Substitutions in a nanobody against a Cyclobacteriaceae HPt domain-containing protein

The starting design was a nanobody that lay across a mostly helical surface of an HPt domain-containing protein from Cyclobacteriaceae, using its framework, CDR2 and CDR3. All structures and binding outcomes here were predicted by computation, and none was measured.

Target sequence: MEKNYTNIDFTKIEEMVEDDVDFRNQLLDAIEIAVEELETTYLKGIENKDSNSIKLARHKIKPTLGLFGLHRLSNILSEGKKIMEEGNFNSCLEGHMEDFKKATNAVLKDVREYRE

Starting nanobody, numbered sequentially rather than by an antibody scheme: EVQLVESGGGLVQPGGSLRLSCAASGVTLSDSGFGWFRQAPGKGREFVATHSIRDGRERTNYADSVKGRFTISRDNAGNSVYLQMNSLRAEDTAVYYCLFVPRRTRGDKRSYLYWGQGTQVTVSS

Framework residues Phe37, Arg45, Phe47 and Trp115 covered a patch around the target's Met16, Pro63 and Leu67, while Thr50 and Asn61 hydrogen-bonded to the Met16 backbone. CDR2 faced the acidic target residues Asp20 and Asp22. From CDR3, Val101, Tyr112 and Leu113 followed the target helix from Phe23 to Glu37.

The first design, Thr50→His with Tyr112→Glu, was predicted to be damaging. It could not be placed reliably on the target, so the cause was unclear. Histidine may have disrupted the threonine's bond to target Met16, or glutamate may have been repelled by target Glu37.

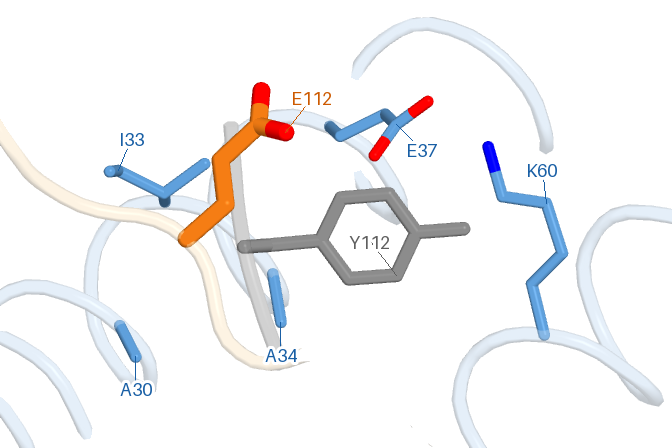
Tyr112→Glu near target Ile33, Ala34 and Glu37, with the old side chain gray, the new one orange and target residues blue. In every panel, a dashed line is a polar contact in that particular model; a bond that most other predictions lack is treated as absent in the text.

Ser52→Thr left predicted affinity about the same. Both side chains carry a hydroxyl, and both hydrogen-bonded to target Asp20 while resting against Phe23. The starting design remained the current lead.

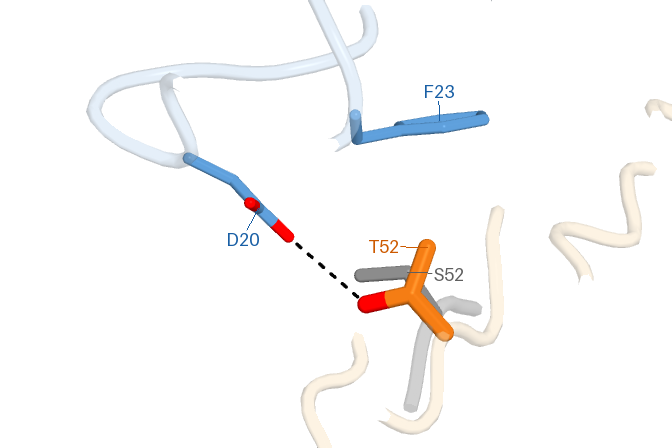
Ser52→Thr beside target Asp20 and Phe23.

Asp31→Leu with Tyr112→Asn was predicted to be tolerated. Either residue at position 31 only grazed target Gln26. Asparagine kept the tyrosine's contacts with target Ile33 and Ala34 and hydrogen-bonded to Glu37, without evident net benefit.

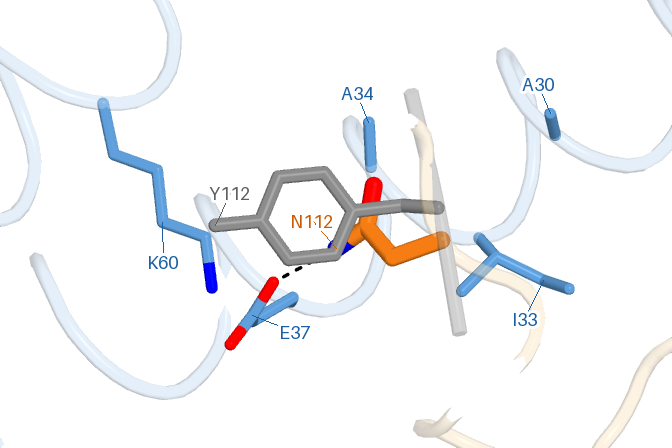
Tyr112→Asn beside target Ile33, Ala34 and Glu37.

Pairing Asp31→Gly with Tyr112→Phe brought neither a predicted gain nor a loss. Position 31 stayed peripheral, while phenylalanine withdrew from target Ile33, Ala34 and Glu37 and merely brushed Ala30. The tyrosine's contacts therefore seemed to contribute little.

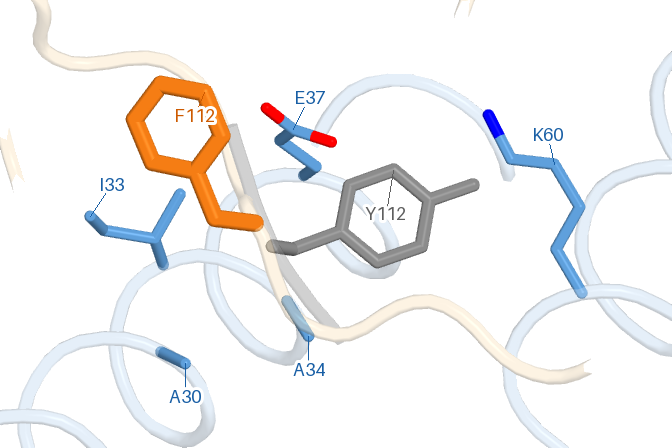
Tyr112→Phe with target Ala30, Ile33, Ala34 and Glu37.

With Ser52→Phe and Arg59→Glu, predicted affinity fell, and no dependable binding arrangement emerged. Both original residues had touched target Asp20. Phenylalanine cannot supply the serine's hydrogen bond, and glutamate would bring negative charge to an acidic loop, so either could have been responsible.

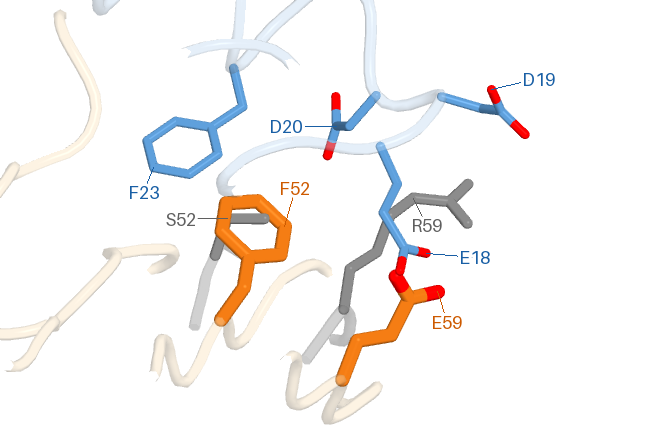
Ser52→Phe and Arg59→Glu with target Glu18, Asp19, Asp20 and Phe23.

Leu113→Glu alone produced a predicted loss. Leucine had nestled against target Ala30 and Thr64, whereas the variant's placement was uncertain. Burying a carboxylate on this largely nonpolar surface would probably cost hydration with little in return.

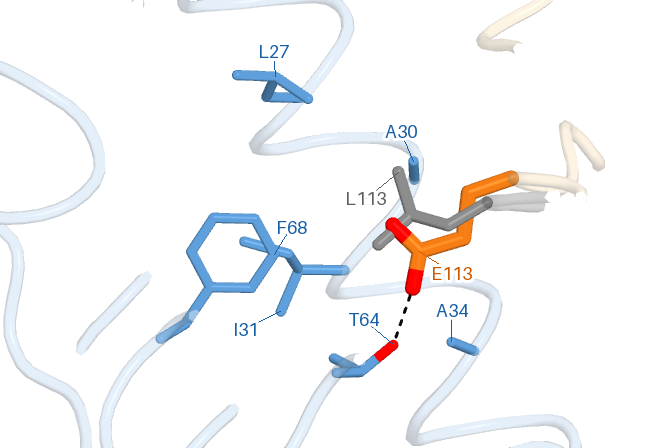
Leu113→Glu among target Leu27, Ala30, Ile31, Thr64 and Phe68.

Arg54→Ser was predicted to be advantageous. Arginine had touched target Asp22 without forming a salt bridge. Serine kept that contact and added a hydrogen bond to Asp20, while the binder's Trp115 gained one to target Thor64. A short hydroxyl apparently suited this site better than a long cation, and the design became the current lead.

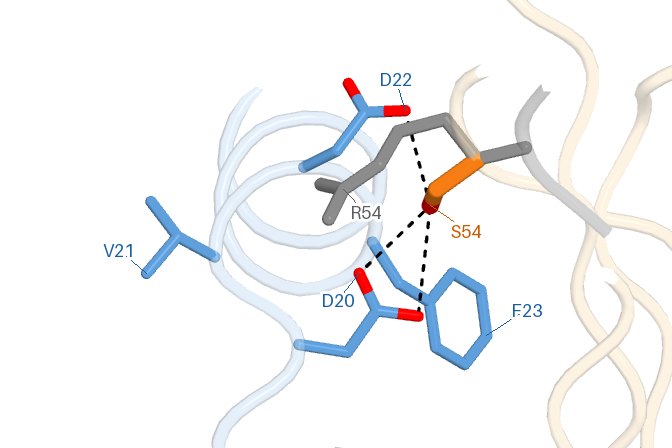
Arg54→Ser beside target Asp20 and Asp22.

Arg59→Lys with Tyr112→Phe made no appreciable difference to predicted affinity. Lysine stayed against target Asp20 but lacked the salt bridge to Asp19 that arginine made in the current lead. Phenylalanine touched target Ala30 as well as Ile33, and the binder's Ser111 backbone bonded to target Glu37. These changes may have offset one another, and neither substitution was kept.

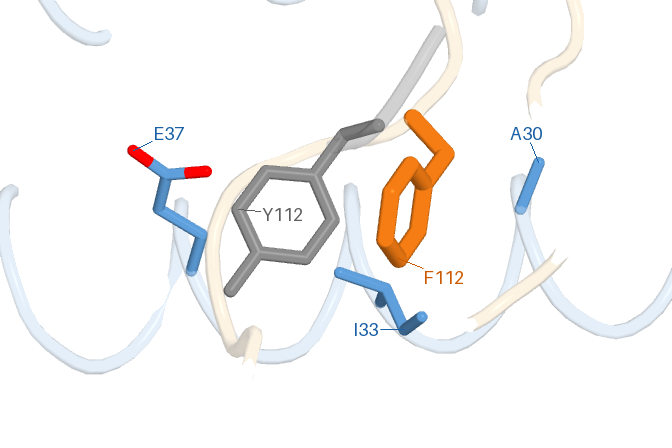
Tyr112→Phe near target Ala30, Ile33 and Glu37.

Gly33→Tyr, in CDR1, lowered predicted affinity. Glycine had scarcely reached target Phe23 and Gln26, whereas tyrosine lay against both and hydrogen-bonded to Asp22. However, the binder's Ser52 lost contact with Phe23, and Ser54 with Asp20 and Asp22, suggesting that the ring crowded CDR2.

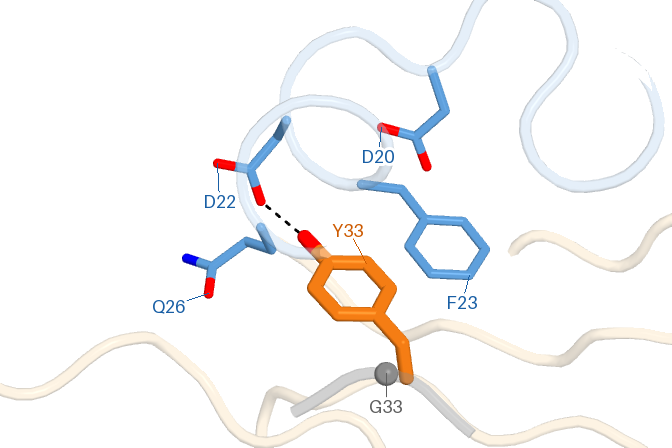
Gly33→Tyr with target Asp20, Asp22, Phe23 and Gln26.

Pro102→Ala together with Ser111→Tyr gave a predicted gain. Alanine gave up the proline's marginal contact with target Gln26, while tyrosine settled against that residue from a position where serine had made no lasting contact. Elsewhere in CDR3, Arg110 reached target Ile33, and Arg103 lost both Gln26 and a salt bridge to Asp22. The binder's Asp55 also came close to the like-charged Asp22. The new contacts presumably outweighed these costs, and both substitutions entered the current lead.

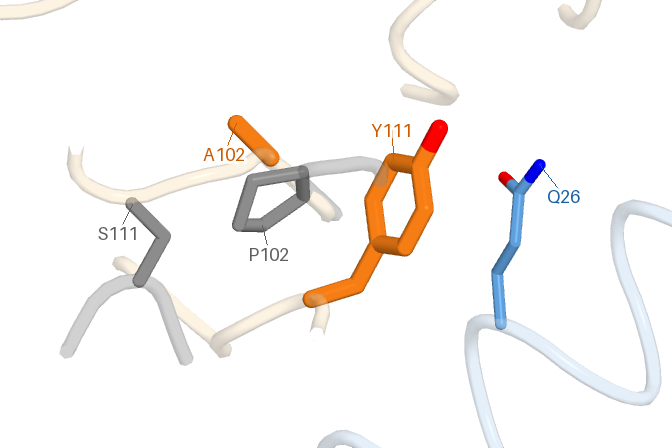
Ser111→Tyr and Pro102→Ala near target Gln26, with the old binder laid onto the new pose.

After Tyr112→Val and Leu113→Met, predicted affinity rose. Valine preserved the contact with target Ile33. Methionine kept the leucine's contacts with target Ala30, Ile31 and Thor64 and extended to Phe68, as a longer, flexible nonpolar chain can. The binder's Arg110 gained a salt bridge to target Glu32 and contact with Asp29, and Tyr111 made a backbone hydrogen bond with target Ala30, although Trp115 lost its bond to Thor64. Neither substitution could be credited alone, and both were carried forward.

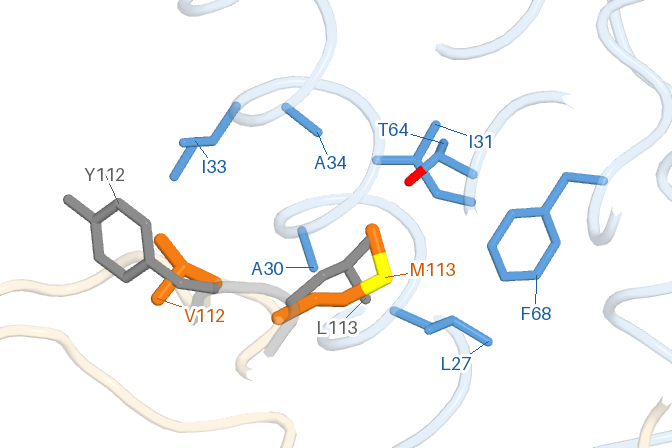
Leu113→Met and Tyr112→Val among target Ala30, Ile31, Ile33, Thor64 and Phe68.

Ser52→Gln with Tyr111→Asn was predicted to be damaging. Glutamine still touched target Phe23 but lost the hydrogen bond to Asp20. Asparagine retained the tyrosine's contacts with target Gln26 and Ala30, while neighbouring Arg110 left target Asp29. Either site could have contributed.

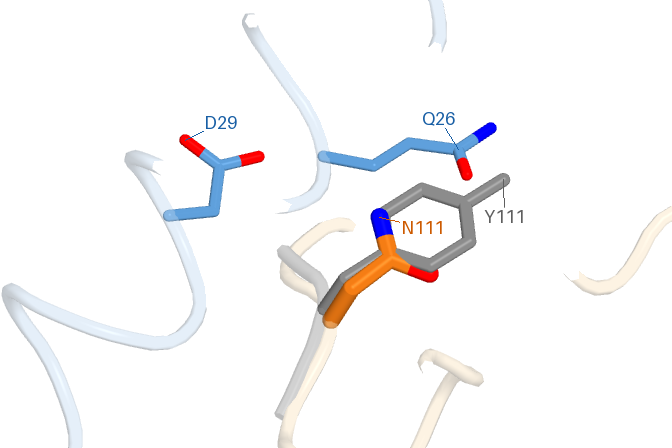
Tyr111→Asn beside target Gln26 and Asp29.

Combining Thr50→Met with Met113→Asn caused a large predicted loss. Position 50 kept its contact with target Phe23 but no longer bonded to the Met16 backbone. The short, polar asparagine touched only target Ala30, abandoning Ile31, Thor64 and Phe68. New polar interactions between CDR2 and target Asp20 evidently did not compensate.

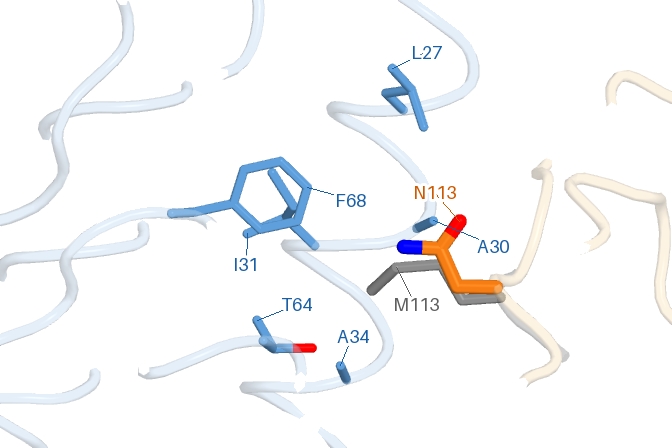
Met113→Asn among target Ala30, Ile31, Thor64 and Phe68.

Gly33→Tyr, repeated on the current lead, reduced predicted affinity. The ring pressed against target Phe23 and Gln26, which glycine had only skirted, but the binder's Val101 lost Phe23 and Arg110 lost Asp29. Despite some gains elsewhere, tyrosine again seemed to displace useful contacts.

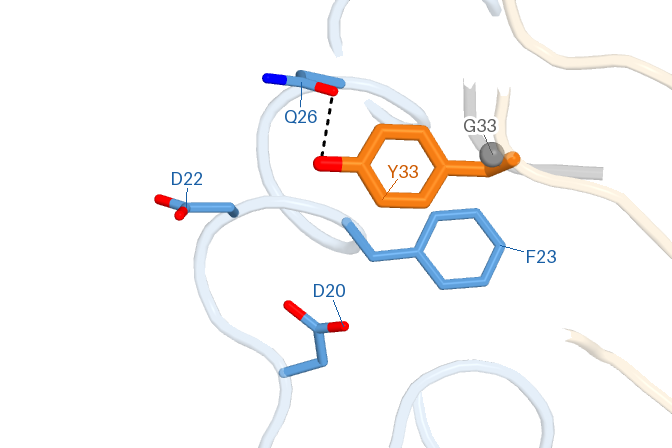
Gly33→Tyr near target Phe23 and Gln26.

Ser52→His was predicted to be tolerated. Histidine preserved the serine's interactions with target Asp20 and Phe23, touched Asp22 and hydrogen-bonded to Gln26. The contacts did not explain why no gain followed, and serine was retained.

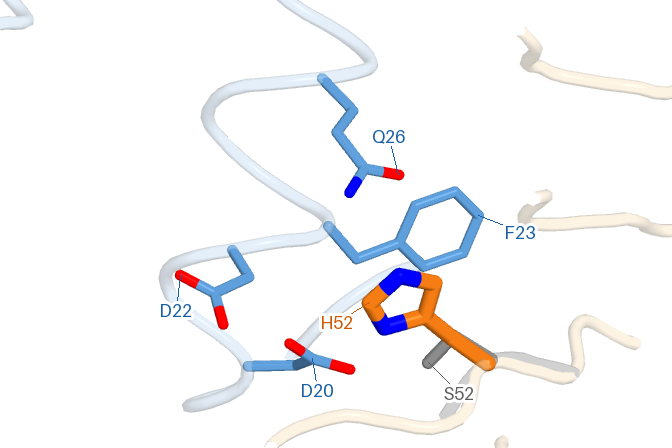
Ser52→His with target Asp20, Asp22, Phe23 and Gln26.

With Ser52→Thr and Tyr111→Asp, predicted affinity fell sharply. Threonine reproduced the serine's contacts and had been tolerated earlier, making aspartate the likelier cause. The aspartate hydrogen-bonded to target Gln26, but lost the backbone bond to Ala30 and placed negative charge beside Asp29.

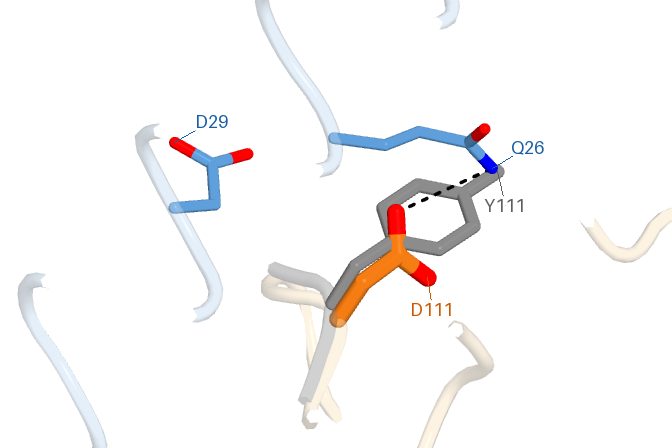
Tyr111→Asp beside target Gln26 and Asp29.

Tyr111→Asn on its own gave a predicted loss. Contact with target Gln26 and the backbone bond to Ala30 both survived, so the contacts offered no clear explanation, though the broad ring may have covered Gln26 better. This substitution could thus have accounted for the earlier loss in combination with Ser52→Gln.

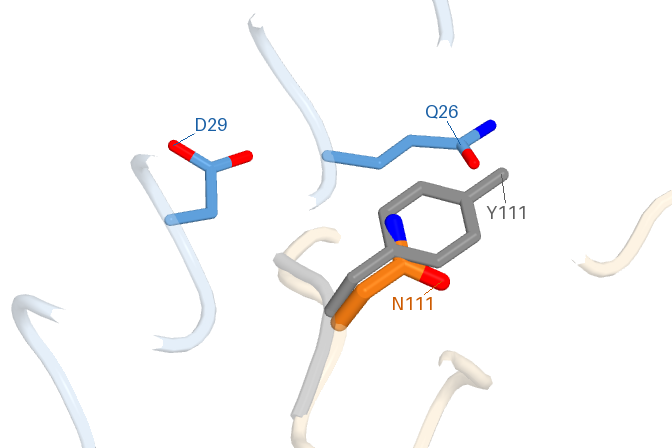
Tyr111→Asn near target Gln26 and Asp29.

The best design overall carried Arg54→Ser, Pro102→Ala, Ser111→Tyr, Tyr112→Val and Leu113→Met. It showed a large predicted gain over the start, with a confidently modelled interface.

Final sequence: EVQLVESGGGLVQPGGSLRLSCAASGVTLSDSGFGWFRQAPGKGREFVATHSISDGRERTNYADSVKGRFTISRDNAGNSVYLQMNSLRAEDTAVYYCLFVARRTRGDKRYVMYWGQGTQVTVSS

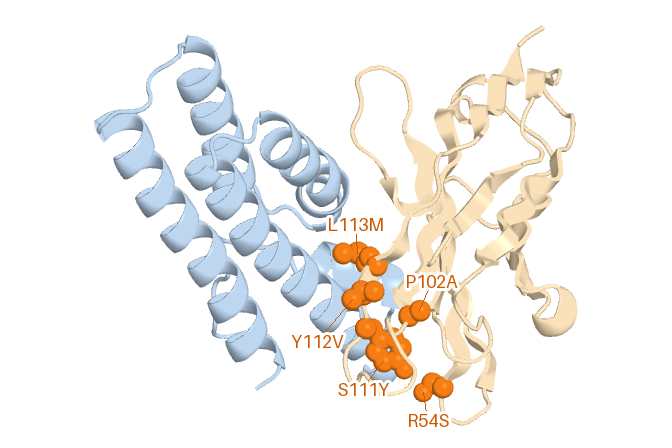
The whole final complex, with the target pale blue, the binder pale orange and side chains that differ from the start as orange spheres.

The predictions favored a binder that covered the target's nonpolar centre and met its acidic rim with hydrogen-bond donors and positive charge. Binder residues Phe37, Phe47, Val101 and Trp115, never varied, covered target Met16, Phe23, Leu27, Pro63 and Leu67. Position 113 did best with a long nonpolar chain reaching toward target Phe68, and position 111 with tyrosine against target Gln26, whereas positions 31 and 112 were more permissive.

In CDR2, the favored pattern was threonine at 50 bonding to the target's Met16 backbone, a donor to target Asp20 at 52 (serine, threonine or histidine), and serine at 54, which finally bonded to target Asp22. Arg59, Arg104 and Arg110 supplied salt bridges to target Asp19, Glu37, and both Glu32 and Glu36, respectively. The predictions argued against tyrosine at 33, acidic or small polar residues at 111 and 113, and, less certainly because other substitutions accompanied them, glutamate at 59 or 112, phenylalanine at 52 and replacement of Thr50.